Substitutions in a minibinder directed at ribosomal silencing factor RsfS

The target was ribosomal silencing factor RsfS from Halobacteroidaceae.

Target sequence: MELGDVETNKLAKKIASAAAKKAEDLLVLDMREITTLADYFIICSGSSTPHVRAILNAIGDDLEEEVRPVRKEGTDNNRWIVLDYADVIVHIFHQEEREHYNLEKLWGDAKEVSWQDL

Starting binder sequence: GEEEKKELREENKKYLRDFLKNLREAAKEAESESEPMYGTIALKIIVVHLAKNDKEMARELIEILRDALKDPNISPRLRKAIEEAIEELEKILQ

The predicted pose of the binder on its target:
């Protein structure tokens, strides 16, 4: 039994649960057979830049005392925020940016997971 | 088959070229703000994903990134992001 896998699944579930409080179109992708950069991607949307900021804050409020991202990017304008939790990478998009970059097509080989089952 | 792999490689290269074009345009529009850096982590993630541990794909993506560095007016932050993306791809070649 891999203890690290259990902890990563719990982390992904907690982040997804926090994001789900505010986010639209939440998607969790299992990346473990696709890349070594992360085990999961969490992708979600806000309809406005304040909405994107609110999603960021919801994640931070729930996670801050347990774990913080190793890196984060895009928080100056809140159109595409990336939170790097090492084994889990979170993408918070303004809806326009998500459609524009169409990153879901690139990750089409990845299996979508129900985060509630993690 | 081989035709499908060839098409995927061309799609991956086109995607990277378009993404770099969009980052350049975003950098120009953000001269009064500090936001051109929002693509730094994303660029690294994208190029590693596009390469899919394929050394030939990694070489082709590096070539595109190096070509982008030939622009003498490229912003310092975008230059650094591209250099870091190349470093990540070079790990695949090792």
């Amino acid at each position: 039994m891999e203890l690290g896998d259990v902890e990563t699944n719990k982390l992904a579930k907690k982040i997804a649960s926090a994001a789900a409080k505010k986010a639209e179109d939440l998607l969790v992708l299992d990346m473990r057979e696709i890349t070594t950069l992360a085990d999961y991607f969490i992708i979600c949307s806000g309809s406005s830049t304040p909405h994107v900021r609110a999603i960021l804050n919801a994640i931070g409020d729930d996670l801050e005392e347990e774990v913080r991202p190793v890196r984060k990017e895009g928080t100056d304008n809140n159109r595409w925020i990336v939170l790097d939790y090492a084994d889990v990478i979170v993408h918070i998009f303004h809806q326009e940016e998500r459609e524009h970059y169409n990153l879901e097509k690139l990750w089409g080989d990845a299996k979508e997971v129900s985060w509630q089952d993690l | 088959g081989e035709e499908e792999k060839k098409e995927l490689r061309e799609e991956n290269k086109k995607y990277l070229r378009d993404f770099l074009k969009n980052l350049r345009e975003a950098a120009k529009e953000a001269e009064s703000e500090s936001e051109p850096m929002y693509g730094t982590i994303a660029l690294k993630i994208i190029v590693v994903h596009l390469a899919k541990n394929d050394k030939e794909m990694a070489r082709e993506l590096i070539e595109i990134l190096r070509d982008a560095l030939k622009d003498p007016n490229i912003s310092p932050r975008l230059r650094k992001a591209i250099e870091e993306a190349i470093e990540e791809l070079e790990k695949i070649l090792q």

All structures were predicted, and all outcomes came from computed interface scores rather than from experiments.

The first variant, T40G in the binder's second helix, scored level with the starting design. Threonine had rested against target E73 and formed both side-chain and backbone hydrogen bonds with it. Glycine kept only the backbone bond, suggesting that the side chain added little. The starting design was retained.

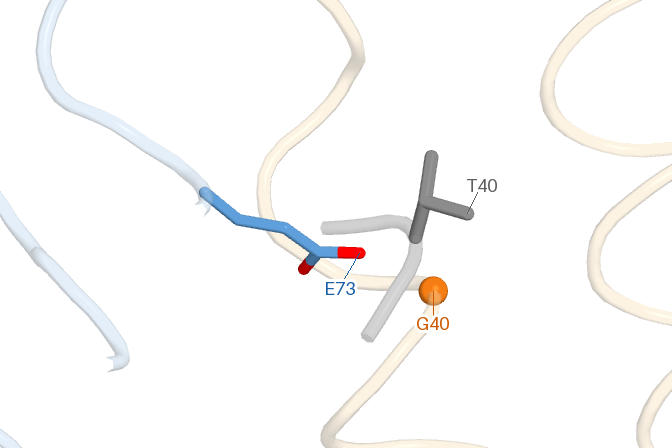
T40G beside target E73, with the old side chain in gray, the new one in orange and target residues in blue. Throughout, dashed lines are the polar contacts of just the one model drawn; only those that persist from model to model count as bonds in the text.

A26S, in the binder's first helix, left predicted affinity essentially unchanged and was not kept. Neither alanine nor the more polar serine made a consistent contact with the target.

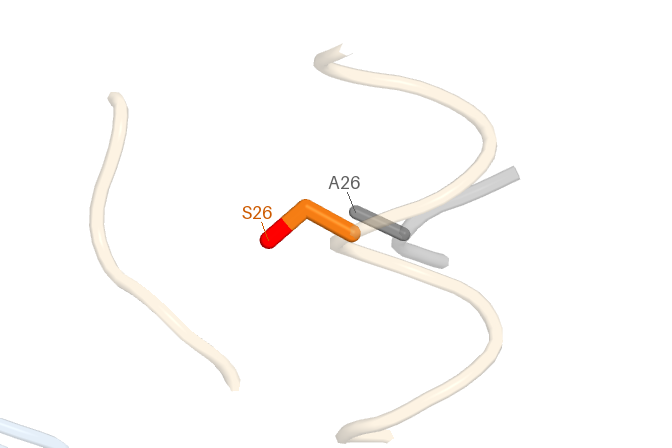
A26S, with no target residue near enough to be drawn.

F19V, in the same helix, also scored on a par with the starting design and was set aside. Phenylalanine had lain against the aromatic target residues W80 and Y101, whereas the smaller valine reached only Y101. The contact with W80 from this position therefore appeared dispensable.

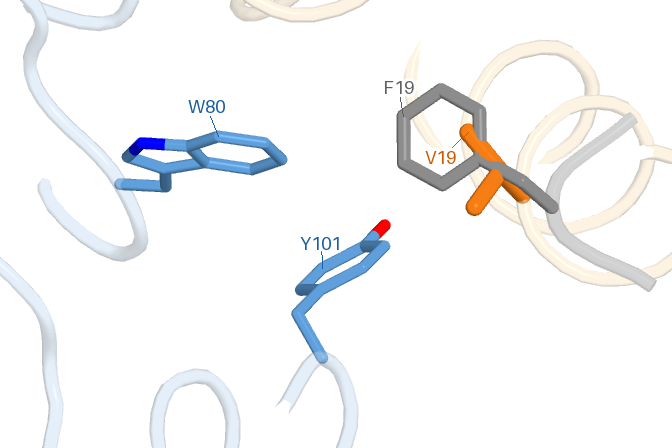
F19V with target W80 and Y101.

N12M+Y38H made no appreciable difference to the score and was not adopted. In the first helix, methionine grazed target L106, where asparagine had had no steady partner. In the loop between the first two helices, histidine exchanged the tyrosine's packing against target W80 and hydrogen bond to Y101 for marginal contacts with target E73, G74, N77 and W80.

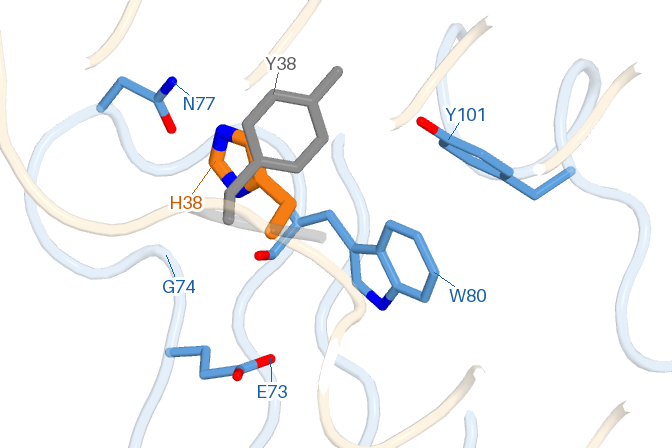
Y38H with target E73, G74, N77, W80 and Y101.

With K44E in the second helix, predicted affinity rose. Lysine had placed a positive charge close to target R71, and glutamate formed a salt bridge with that arginine instead. Turning a repulsion into an attraction probably explained the gain, and this variant became the best design so far.

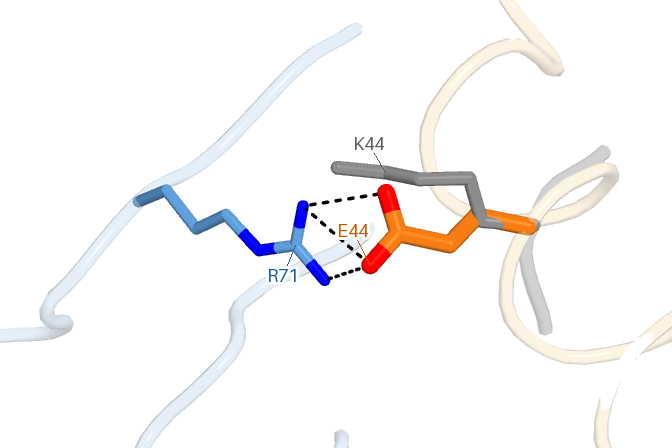
K44E with target R71.

Y15I, in the first helix, scored below the K44E design and was rejected. Both side chains made nonpolar contact with target L106, but only tyrosine hydrogen-bonded to the backbone of target Y101. Isoleucine has no hydroxyl to supply that bond, a likely reason for the decline.

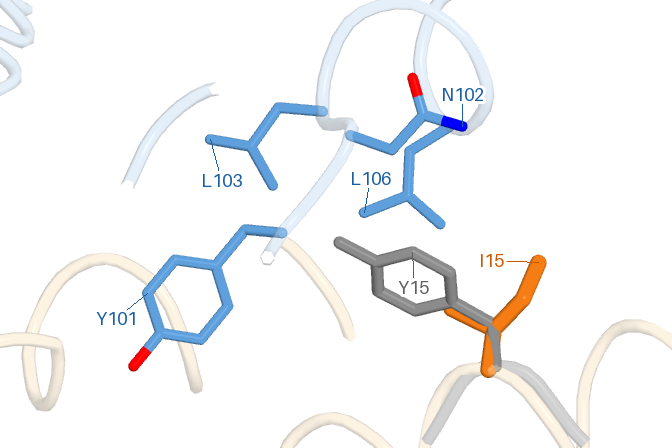
Y15I with target Y101, N102, L103 and L106.

A42V, in the second helix, was neither superior nor inferior by the score and was not kept. Valine sat against target W80 as alanine had. Elsewhere, binder E35 and I41 gained contacts with target T75 and D84, while the salt bridge to target R71 and some packing against target I89 and L37 disappeared. These shifts may have offset one another.

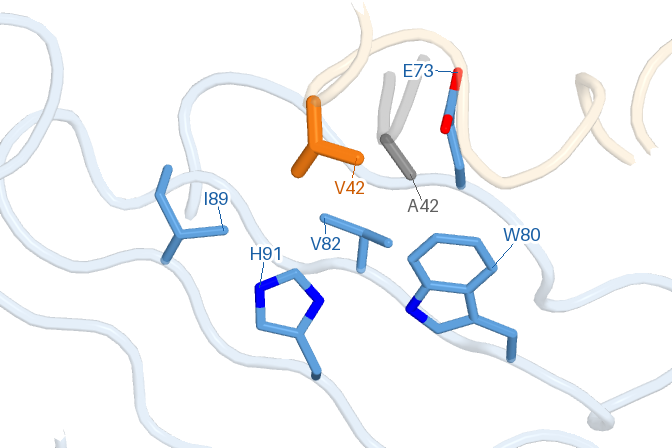
A42V with target E73, W80, V82, I89 and H91.

Y38P+T40G scored above the best design so far, and both substitutions were carried forward with K44E. Proline preserved the tyrosine's packing against target W80 and Y101, and glycine retained the backbone hydrogen bond to target E73. Binder K52 gained a salt bridge with target D109, while binder N22 lost contact with target H100. The earlier neutrality of T40G pointed to the proline, which may have stiffened the loop, although Y38P was never tested alone.

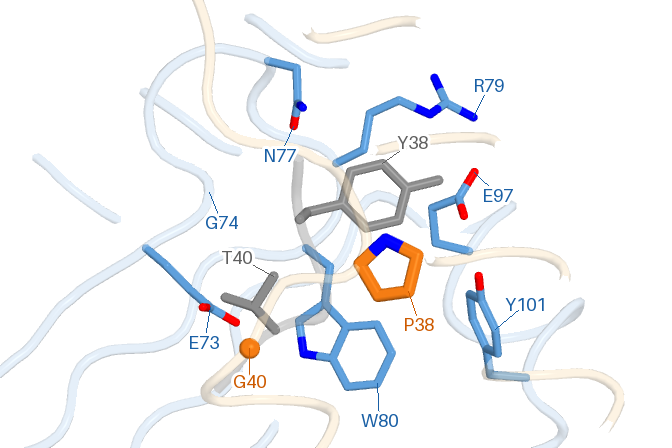
Y38P+T40G with nearby target residues, including E73, N77, W80 and Y101.

Predicted affinity fell sharply with F19Y+I46R, which was discarded. Binder F19 had contacted target W80 and Y101, and I46, in the second helix, had lightly brushed target W80, L106 and W107. The variant could not be placed reliably on the target, so its contacts were unknown. Adding a hydroxyl and a charge to this largely nonpolar patch may have been costly.

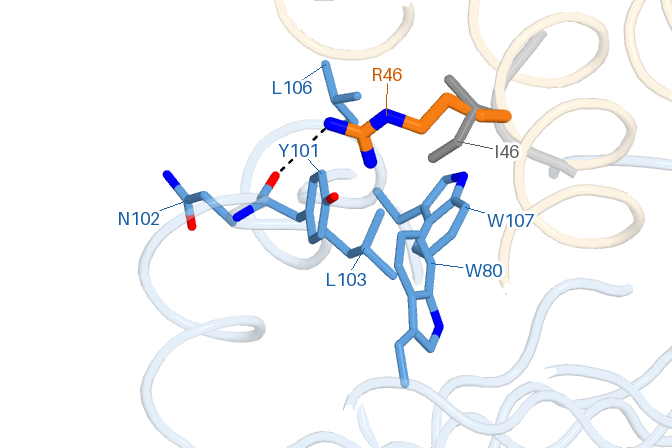
I46R with target residues including W80, L103, L106 and W107.

Y15M+M37H was far inferior by the score and was dropped. Methionine at binder position 15 still met target L106 but, like isoleucine, lacked the hydrogen bond to the target Y101 backbone. In the loop, binder M37 had touched target N77, W80 and E97, of which histidine kept only W80. Binder K52 also traded its salt bridge for contact with target I34. Either substitution could have contributed.

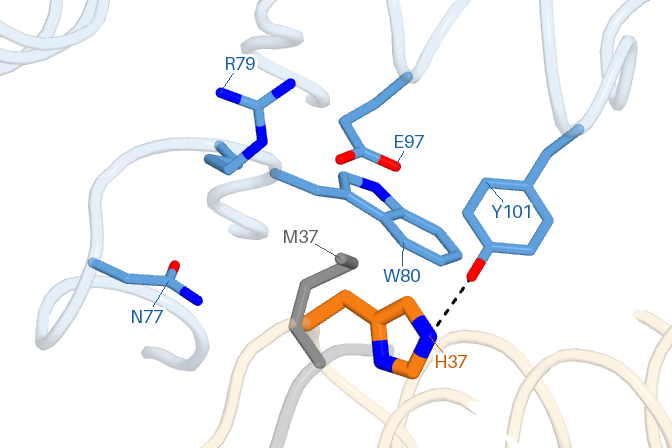
M37H with target N77, R79, W80, E97 and Y101.

P36I+I41M lowered predicted affinity and was not retained. Isoleucine in the loop lost the proline's faint contact with target N77. In the second helix, methionine kept the contacts with target R71, E73 and V82 but reached D84 in place of K72. The neighboring binder G40 lost its backbone hydrogen bond to target E73, so the pair may have unsettled the start of this helix.

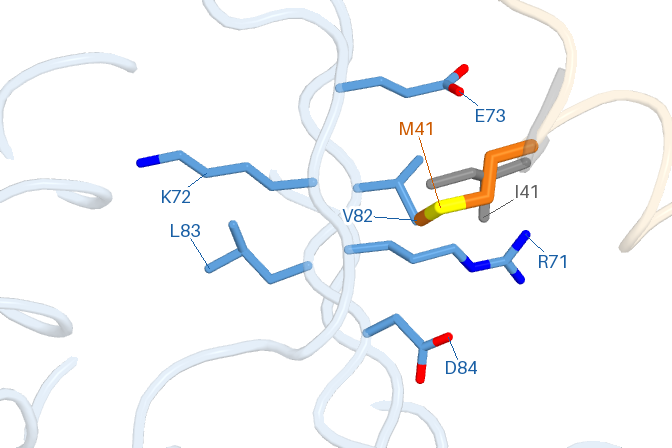
I41M with target R71, K72, E73, V82, L83 and D84.

F19Y on its own scored far below the best design so far and was rejected. Tyrosine met target W80 and Y101 just as phenylalanine had, so the contacts did not explain the loss. Since valine had been tolerated earlier, the hydroxyl may have been crowded or buried without a partner. This substitution could have accounted for much of the drop seen with F19Y+I46R.

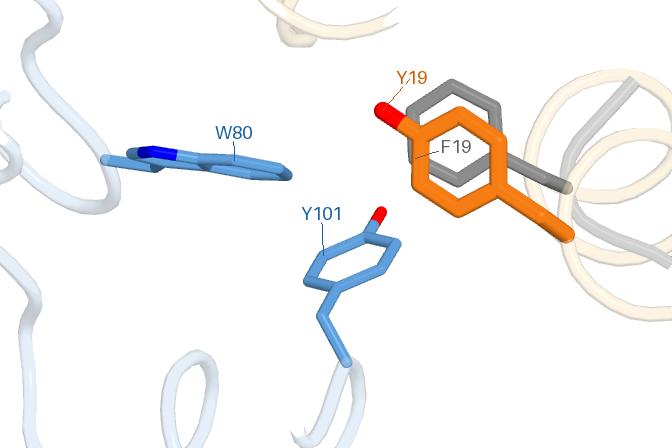
F19Y with target W80 and Y101.

For E35L+E44D, predicted affinity fell steeply, and neither substitution was kept. In the loop, binder E35 had touched target D76 and made hydrogen bonds involving the backbone with target G74 and N77, whereas leucine only skimmed D76. The shorter aspartate still formed the salt bridge with target R71, but binder A42 lost a backbone hydrogen bond to target E73. Disturbed polar contacts were a plausible cause, although binder S34 and P36 gained hydrogen bonds and neither substitution was isolated.

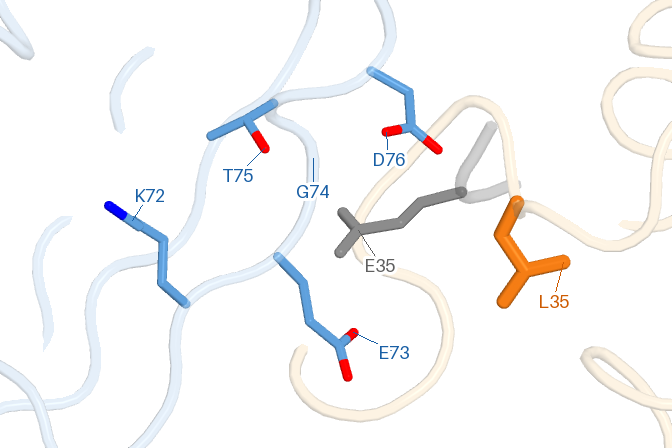
E35L with target K72, E73, G74, T75 and D76.

G39H, at the start of the second helix, scored about the same as the best design so far and was not adopted. Glycine had made slight contact with target E73, and histidine leaned against target W80 instead, without evident benefit.

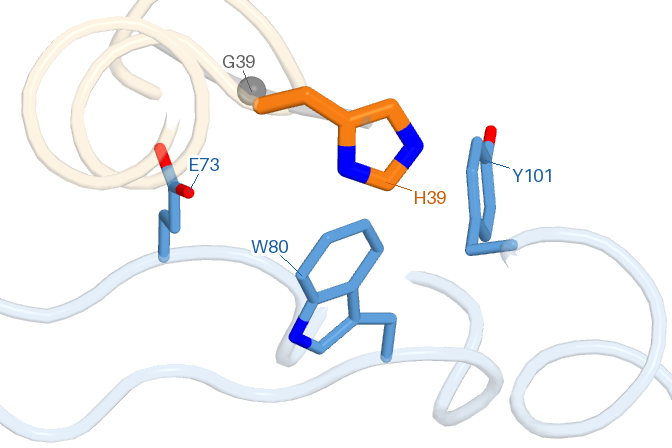
G39H with target E73, W80 and Y101.

Predicted affinity held steady with H49M, near the other end of that helix, so histidine was retained. Methionine gave up a hydrogen bond to the backbone of target L106 but extended the packing from target L106 and W107 to M31, I34 and T35. The broader nonpolar contact may have compensated for the lost bond.

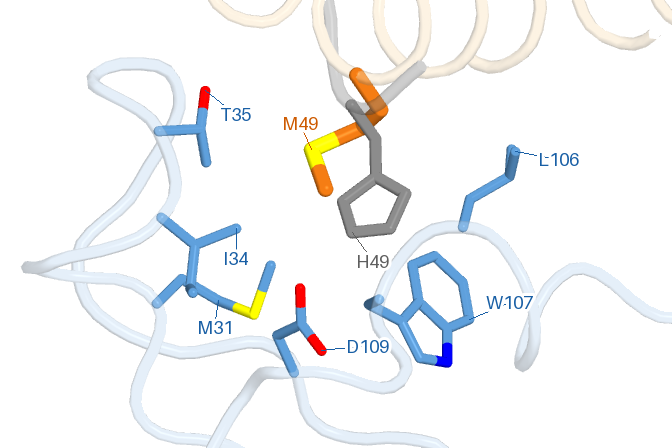
H49M with target M31, I34, T35, L106, W107 and D109.

G39A+L50M, both in the second helix, was superior by the score and was carried forward. As before, binder position 39 only grazed target E73 and position 50 only grazed target L106, so direct contacts did not explain the gain. Binder P36 and P38 gained contacts with target N77 and E73, while other contacts, including the salt bridge to target D109, were lost and binder E35 approached the like-charged target E73. Alanine favors helices more than glycine does, but its effect could not be separated from that of methionine.

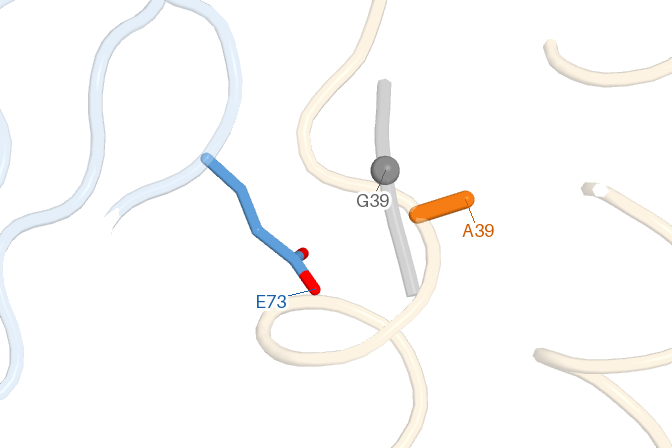
G39A with target E73.

The best design overall was Y38P+G39A+T40G+K44E+L50M, which scored far above the starting design and had a confidently predicted interface.

Final binder sequence: GEEEKKELREENKKYLRDFLKNLREAAKEAESESEPMPAGIALEIIVVHMAKNDKEMARELIEILRDALKDPNISPRLRKAIEEAIEELEKILQ

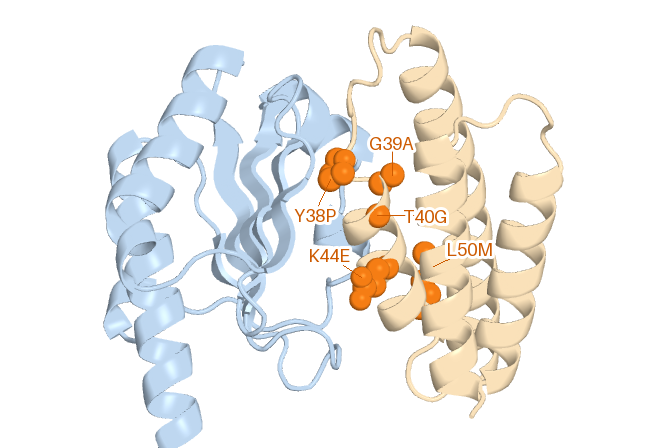
The final complex, with the target in pale blue, the binder in pale orange and side chains that differ from the start as orange spheres.

Taken together, the predictions favored nonpolar side chains over the target's hydrophobic surface. Binder F19, M37, P38 and A42 covered target W80, binder I41 met target V82, and binder I45, I46 and V48 covered the region around target L37, F41, I89, L106 and W107. Around this core, the favored polar features were glutamate at binder position 44 opposite target R71, tyrosine at 15 bonding to the target Y101 backbone, and backbone hydrogen bonds from 40 and 41 to target E73. Proline at 38 with glycine at 40, and alanine at 39 with methionine at 50, were favored as pairs, while position 49 accepted histidine or methionine.

The predictions disfavored a positive charge beside target R71, a hydroxyl on the ring at binder position 19, and loss of the tyrosine at 15. Replacing binder E35, P36, M37 or I41, shortening E44, or placing a charge at 46 also appeared best avoided, although that evidence came only from paired substitutions.